Mutating an antibody Fv against the antitoxin RelB

The target is the bacterial addiction module antitoxin RelB, and the binder is an antibody Fv. All structures and binding effects described here come from computation, and none has been measured.

Target sequence: MGQKKVIAFALRYHPEVVERDIPALDPAIRKRIRRALELRLVTHPEKYGKPLRQSLSGLRKLRVGDWRVIYLIRGTEVWILRIGHRREVYQEASRPIPEES

Starting design: VH: QVQLVQSGAEVKKPGASVKVSCKGSGYTFTRYFIHWVRQAPGQRLEWIGEIYALSGVAYYNQKFKGRVTLTVDISASTAYMELSSLRSEDTAVYYCARSEAWLGFIDGLDVWGQGTLVTVSS VL: DVVMTQSPLSLPVTPGEPASISCRSSQSLLDSDGDNFLNWYLQKPGQSPQLLIYGASNRASGVPDRFSGSGSGTDFTLKISRVEAEDVGVYYCMQYLQRPLTFGQGTKVEIK

Folding the sequences together gives this model.
Amino acid sequence: MGQKKVIAFALRYHPEVVERDIPALDPAIRKRIRRALELRLVTHPEKYGKPLRQSLSGLRKLRVGDWRVIYLIRGTEVWILRIGHRREVYQEASRPIPEES
Amino acid sequence: QVQLVQSGAEVKKPGASVKVSCKGSGYTFTRYFIHWVRQAPGQRLEWIGEIYALSGVAYYNQKFKGRVTLTVDISASTAYMELSSLRSEDTAVYYCARSEAWLGFIDGLDVWGQGTLVTVSS
Amino acid sequence: DVVMTQSPLSLPVTPGEPASISCRSSQSLLDSDGDNFLNWYLQKPGQSPQLLIYGASNRASGVPDRFSGSGSGTDFTLKISRVEAEDVGVYYCMQYLQRPLTFGQGTKVEIK
Repeated sequence: MGQKKVIAFALRYHPEVVERDIPALDPAIRKRIRRALELRLVTHPEKYGKPLRQSLSGLRKLRVGDWRVIYLIRGTEVWILRIGHRREVYQEASRPIPEES
Repeated sequence: QVQLVQSGAEVKKPGASVKVSCKGSGYTFTRYFIHWVRQAPGQRLEWIGEIYALSGVAYYNQKFKGRVTLTVDISASTAYMELSSLRSEDTAVYYCARSEAWLGFIDGLDVWGQGTLVTVSS
Repeated sequence: DVVMTQSPLSLPVTPGEPASISCRSSQSLLDSDGDNFLNWYLQKPGQSPQLLIYGASNRASGVPDRFSGSGSGTDFTLKISRVEAEDVGVYYCMQYLQRPLTFGQGTKVEIK
């Protein structure tokens, strides 16, 4: 990016993504999704993902082949809320961002 | 320095169980899977399964379905493999090895334990 | 399961000469990003396996440059440009595209 400062977004992961979604993926798929997050969402999360509608309003999706990453942009953070196959990823209850208060 | 250190050799009778430990040090244990791989005398390496250290979720080779249990103790940075209903053909060296679950540059099983000989004889 | 097949299974070599080991997979190990999910390991006598090559062609840290990996898809080759006495042992290819992880039969390299 030359001399121009670029805001890098911090990736944050919902506990269920870390504990359930990532380890369920085959190794090749994990690498492919990780690369997509780093190349697209760390720098331009508003460019590469599409907003979701209706009950999922406020969330965005990133398409990686047959897989979907559901995320939310909050300030300079990108919260990864779900990773799943396109046929299954929208069917479970929402995962709110963990709060300490 | 990154290390995986396994428990010592075991001699077991058919029908018994064995539990092998694998202690990780020198790295963030919870960022890795611990895999278990065995090698019978003169045979190829055979993948048994893997466990994600952070969540304790395990994935098994179907060949070992019902006889293998993988567990972890995060506070001790130690993974365990228990193999039940032992048979003579289970005589092998059992290895643990790690793979980074998410954000690594080196793929696959990059660091291996020293191996644990399990001998099953009457 | 992805079946991994190595040839030869035994490879007697003369020190200073090149050696070549072949590995074939029953399905392509190449993903849509152009990565090959194939590693090479060396198990020296009395030791655990050690990583030589990852992603078909990348040398692991500390591996001498006389070792090189090539190939893509279903056909892979490990080459040793000039075999040294310390290179004896059993060489394995492994696929990690998908579970279960699977290994080739091994190629025993020994000095004749």

Residues are numbered sequentially along each chain, not by an antibody scheme. Binder residues are labelled heavy or light.

The starting design sits mainly on the largely helical stretch from target Val18 to Leu37. In CDR-H3, heavy Trp102 lies against target Tyr13, Ile22, Arg30, Ile33, Arg34 and Leu37. Heavy Phe33, Tyr52 and Tyr59 gather around target Pro23. In CDR-L3, light Arg99 hydrogen-bonds to the target backbone from Pro23 to Leu25. Opposite charges also meet: heavy Asp107 pairs with target Lys31, and light Asp33 and Asp35 with target Arg35. This design is the first running best, and each variant is built on the running best and compared with it.

1. Heavy Trp102Tyr greatly reduces predicted binding. Besides touching six target residues, the tryptophan hydrogen-bonds to target Tyr13 through its side chain and to target Arg34 through its backbone. The variant cannot be placed reliably on the target. Tyrosine is also aromatic, but its single ring probably fills this partly hydrophobic site less well.

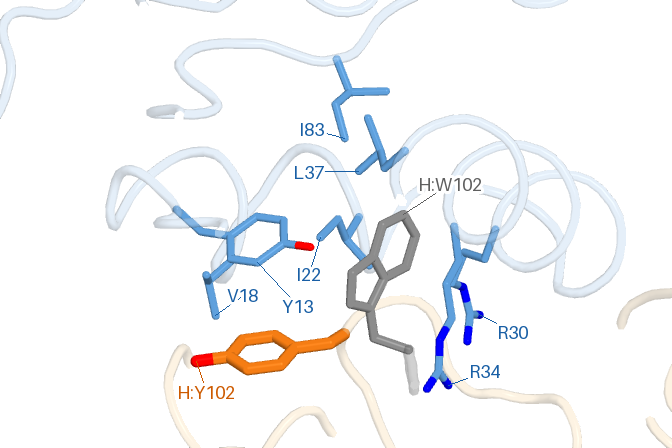
Heavy Trp102Tyr, with the old side chain in gray, the new one in orange, and target residues including Tyr13, Ile22 and Arg34 in blue. Each close-up shows one of several predicted models, with close polar atoms joined by dashes; the description keeps to bonds found in a majority of the models.

2. Heavy Ile106Asn/Gly108Ile gives a predicted loss. Neither original residue keeps a steady contact with the target, and the variant's pose is uncertain, so contacts do not explain the result. Either mutation might alter the shape of CDR-H3.

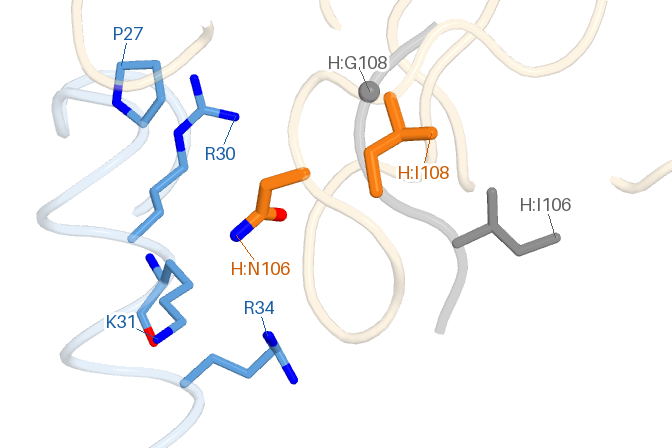
Heavy Ile106Asn/Gly108Ile near target Pro27, Arg30, Lys31 and Arg34, with the old binder overlaid on the new pose.

3. With light Phe37Ile, predicted binding falls sharply. The phenylalanine, in CDR-L1, rests against target Ala28 and Lys31, while the variant has no dependable pose. Isoleucine keeps the position hydrophobic, so its branched shape may be what fits poorly.

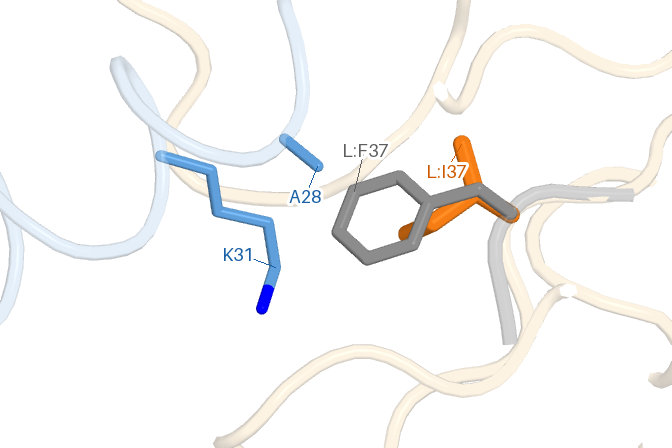
Light Phe37Ile beside target Ala28 and Lys31.

4. Heavy Glu100Tyr brings a large predicted loss. The glutamate only grazes target Arg30, and the tyrosine's contacts cannot be assigned, so the interface offers little explanation. Replacing a negative charge with a bulky ring may disturb CDR-H3 or weaken attraction to this basic helix.

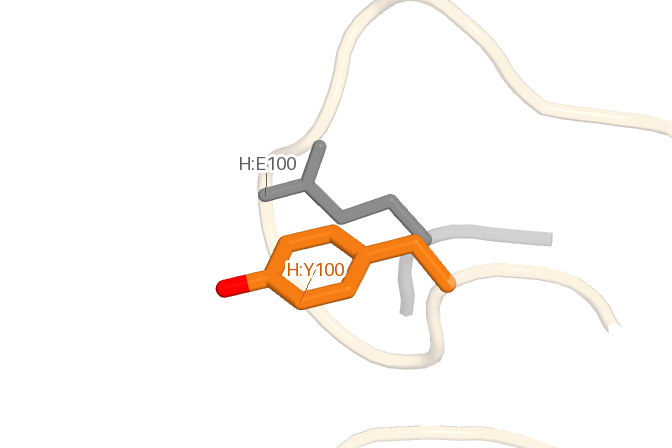
Heavy Glu100Tyr, with no target residue near enough to be drawn.

5. Heavy Gly104Asp/light Arg99His strongly reduces predicted binding. The glycine's backbone hydrogen-bonds to target Arg34, and the arginine reaches the backbone of target Pro23, Ala24 and Leu25. No reliable pose emerges for the variant. Histidine may be too short to replace those bonds, or aspartate may strain CDR-H3, but the effects cannot be separated.

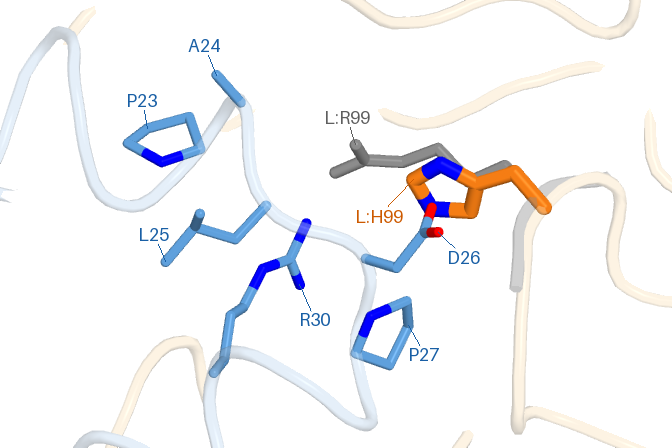
Light Arg99His with target Pro23 through Pro27 and Arg30.

6. Light Leu97Tyr brings a large predicted gain and becomes the running best. At this CDR-L3 position, both residues lie against target Ala28 and share a backbone-to-backbone hydrogen bond with it, so the contacts alone do not explain the gain. A broad, flat ring may cover the small alanine better or steady the neighboring loops.

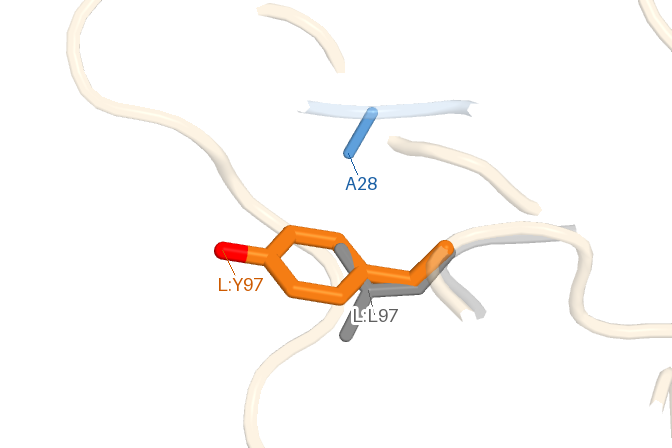
Light Leu97Tyr beside target Ala28.

7. Heavy Leu103Ser/Gly104Ser improves predicted binding, and both serines are carried forward with light Tyr97. Before the change, both positions merely brush target Arg34. Heavy Ser103 stays at the margin, but heavy Ser104 rests against target Arg35, bonds to it through its own backbone, and hydrogen-bonds to target Glu38. Light Asp31 and Asp33 also gain salt bridges to target Lys31, though light Asp33 loses its packing against target Arg35. A small hydroxyl side chain seems suited to this charged surface, although neither mutation is tested alone.

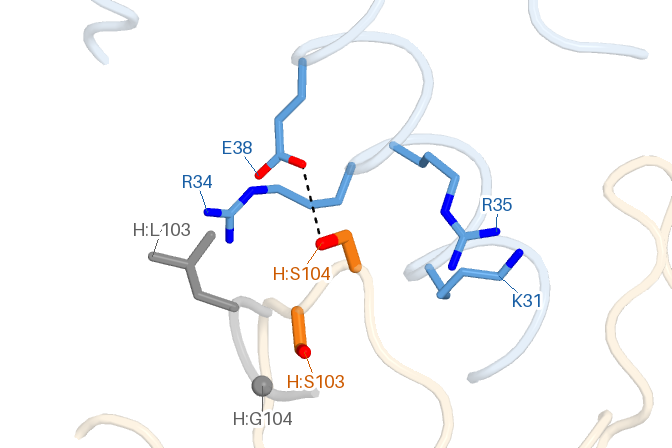
Heavy Leu103Ser/Gly104Ser near target Lys31, Arg34, Arg35 and Glu38, with the old binder overlaid on the new pose.

8. With heavy Tyr59Arg, predicted binding is much reduced. The CDR-H2 tyrosine covers target Pro23 and Ala24 and hydrogen-bonds to their backbone. Arginine keeps only the packing against target Ala24, and a new salt bridge from light Arg99 to target Asp26 does not make up the difference. The site appears to favor a rigid ring that holds a hydroxyl at the backbone.

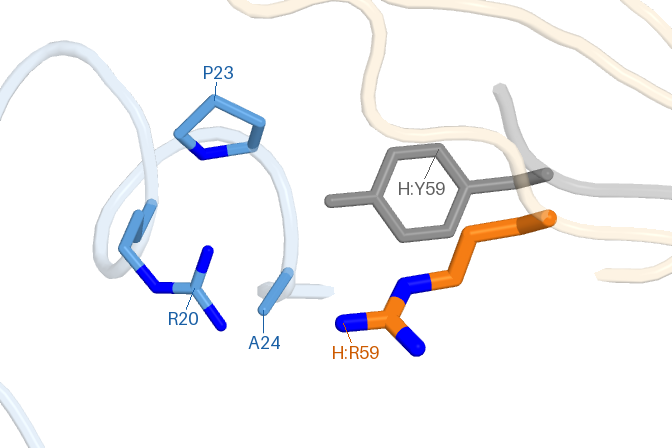
Heavy Tyr59Arg with target Arg20, Pro23 and Ala24.

9. Light Asp33Gly/Phe37Asp produces a large predicted loss. Glycine gives up salt bridges to target Lys31 and Arg35, while the new aspartate trades packing against target Ala28 and Lys31 for a salt bridge to that lysine. The binder shifts, parting heavy Trp102 from target Leu37 and heavy Ile106 from target Lys31, and breaking the backbone bond between light Tyr97 and target Ala28. One new charge pair apparently cannot offset these changes.

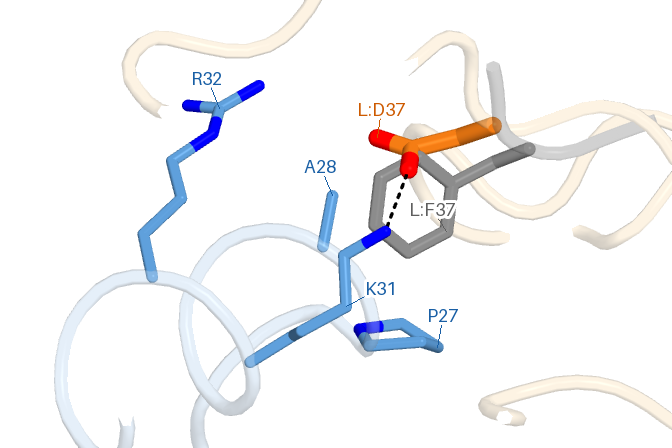
Light Phe37Asp with target Pro27, Ala28, Lys31 and Arg32.

10. Heavy Phe33Trp/Tyr52Phe greatly reduces predicted binding. Both original rings touch target Pro23, and heavy Phe33, in CDR-H1, also meets target Arg30. The variant's placement is uncertain. Added bulk at the first position or the missing hydroxyl at the second could be responsible, so staying aromatic is not enough.

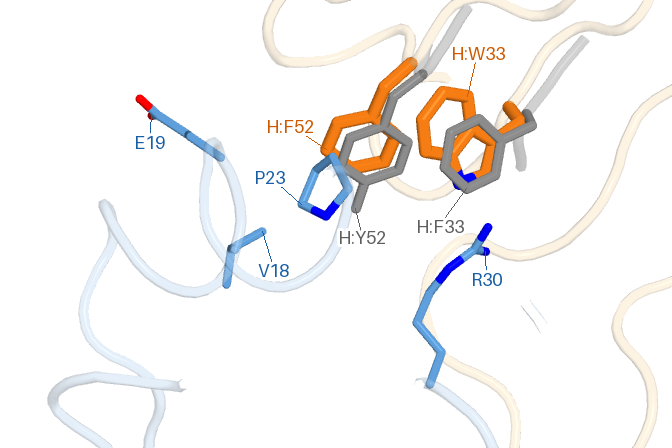
Heavy Phe33Trp/Tyr52Phe with target Val18, Glu19, Pro23 and Arg30.

11. For light Phe37Leu/Arg99Asn, the result is a large predicted loss. The mutations replace the ring against target Ala28 and Lys31 and the long side chain that bonds to target Pro23 through Leu25, leaving no trustworthy pose. Asparagine may lack the reach, and leucine may fit as poorly as isoleucine seems to in variant 3.

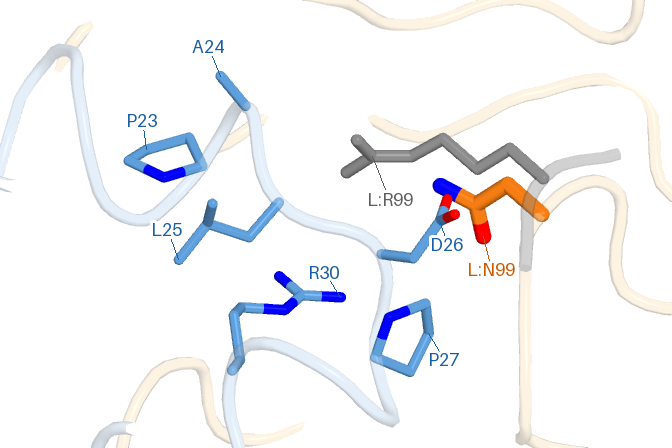
Light Arg99Asn with target Pro23 through Pro27 and Arg30.

12. Light Gln98Thr/Arg99Lys leaves predicted binding about unchanged, and the running best stands. Threonine keeps the contact with target Asp26 and adds a hydrogen bond to it. Lysine retains the bonds to target Pro23 and Asp26 but drops those to Ala24 and Leu25, and its charge remains near target Arg30. Heavy Tyr52 gains contact with target Val18, while heavy Tyr59 loses its bond to target Pro23. These gains and losses may roughly cancel.

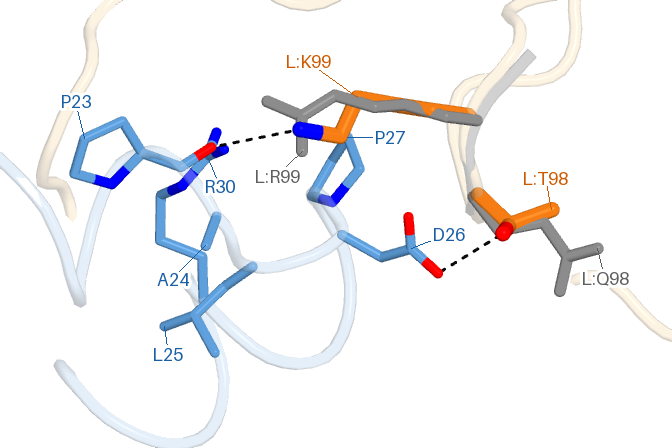
Light Gln98Thr/Arg99Lys with target Pro23 through Pro27 and Arg30.

13. Heavy Trp102Ile sharply reduces predicted binding. Of the tryptophan's six target partners, isoleucine keeps only Ile22, and both hydrogen bonds disappear. Nearby heavy Ser104 also loses its bonds to target Arg35 and Glu38. Together with variant 1, this suggests that the site needs the size and shape of the indole ring.

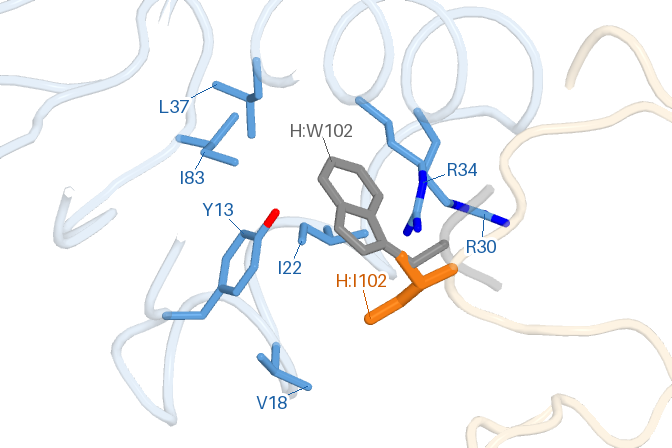
Heavy Trp102Ile among target residues including Tyr13, Ile22, Arg30, Arg34 and Leu37.

14. Heavy Ser55Tyr/light Tyr97Arg gives a large predicted loss. The new tyrosine adds target Val18 to the serine's contact with target Glu19, and the arginine preserves both interactions with target Ala28. Although heavy Trp102 loses touch with target Leu37, the contacts explain little. Given variant 6, removing the light-chain ring is a plausible cause, as is adding positive charge near a basic helix, but the heavy-chain mutation may also contribute.

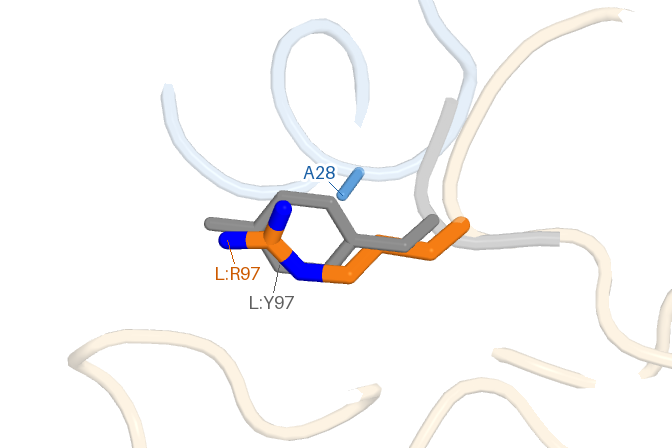
Light Tyr97Arg beside target Ala28.

15. With light Tyr96Gln, predicted binding is reduced. The CDR-L3 tyrosine only skims target Pro27 and Ala28, and glutamine skims just the proline. Heavy Phe105 gains contacts with target Arg30, Lys31 and Arg34, but heavy Trp102 leaves target Leu37, and hydrogen bonds are lost from heavy Tyr59 to target Pro23 and from heavy Ser104 to target Arg35. The tyrosine may therefore act indirectly, by supporting the heavy-chain loops.

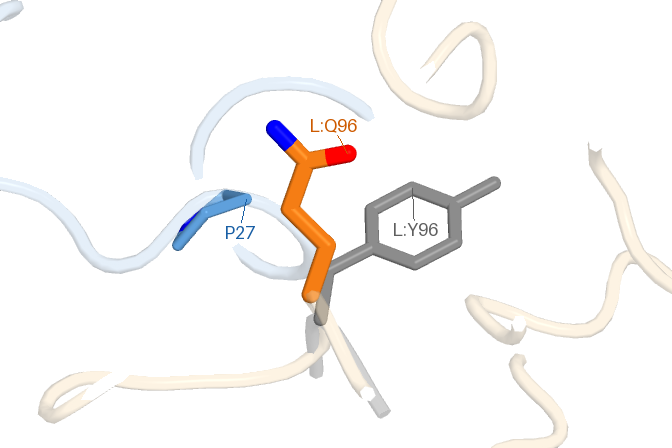
Light Tyr96Gln beside target Pro27.

16. Heavy Ser104Thr/light Asp33Ser results in a predicted loss. Threonine leans on target Arg34 and lacks the serine's bonds to target Arg35 and Glu38. On the light chain, salt bridges to target Lys31 and Arg35 give way to a hydrogen bond with the arginine. Both mutations thin the polar network, and either could account for the result.

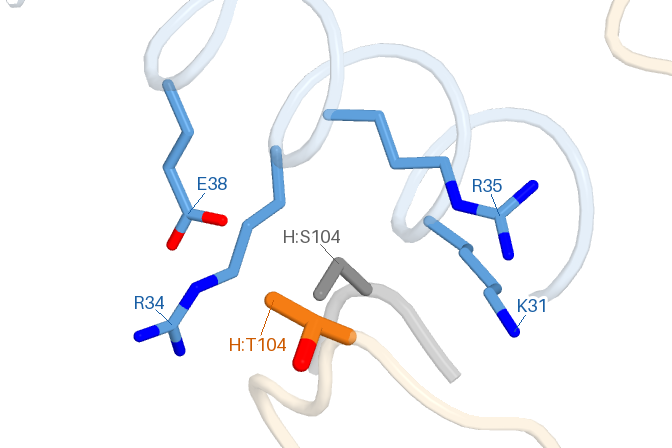
Heavy Ser104Thr with target Lys31, Arg34, Arg35 and Glu38.

17. After heavy Tyr52Leu/light Phe37Gly, predicted binding is essentially unchanged, and the variant is not kept. Leucine maintains the packing against target Pro23, whereas glycine makes no lasting contact. Light Tyr96 settles against target Pro27, while heavy Tyr59 loses its bond to target Pro23 and heavy Trp102 its contact with target Leu37. The ring of light Phe37 is thus dispensable in this pairing. Perhaps an empty space lets neighbors adjust where an ill-fitting side chain does not, or perhaps the leucine compensates.

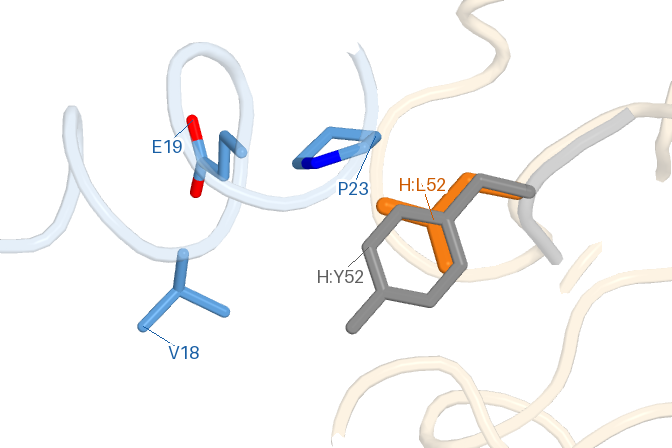
Heavy Tyr52Leu with target Val18, Glu19 and Pro23.

The best design overall is variant 7, which carries heavy Leu103Ser/Gly104Ser and light Leu97Tyr. Its predicted binding is greatly improved over the start, and its interface is modelled with confidence.

Final design: VH: QVQLVQSGAEVKKPGASVKVSCKGSGYTFTRYFIHWVRQAPGQRLEWIGEIYALSGVAYYNQKFKGRVTLTVDISASTAYMELSSLRSEDTAVYYCARSEAWSSFIDGLDVWGQGTLVTVSS VL: DVVMTQSPLSLPVTPGEPASISCRSSQSLLDSDGDNFLNWYLQKPGQSPQLLIYGASNRASGVPDRFSGSGSGTDFTLKISRVEAEDVGVYYCMQYYQRPLTFGQGTKVEIK

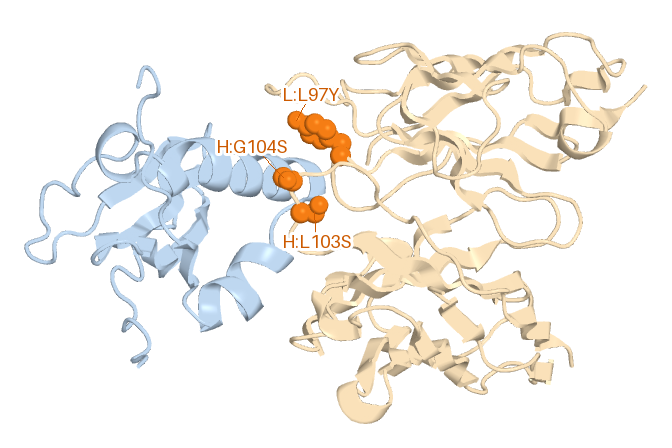
The final complex, with the target in pale blue, the binder in pale orange, and the side chains that differ from the start as orange spheres.

Against RelB, the predictions favor aromatic packing bordered by polar and acidic groups. They prefer tryptophan at heavy 102 for the site around target Tyr13 and Ile22, tyrosine at heavy 59 against target Pro23 and Ala24, and tyrosine at light 97 over target Ala28. The charged helix is best met by serines at heavy 103 and 104, tested as a pair, and by aspartates at light 31, 33 and 35 facing target Lys31 and Arg35. Light 99 appears to need a long hydrogen-bond donor, either arginine or, alongside light Thr98, lysine. Heavy Phe33, heavy Glu100 and light Tyr96 are safest retained, although the last two hardly reach the target.

The predictions argue against shrinking heavy Trp102, placing arginine at heavy 59 or putting isoleucine at light 37. Less certainly, because the evidence comes from paired mutations, they also disfavor shortening light Arg99 to histidine or asparagine, removing the charge of light Asp33, and placing arginine at light 97.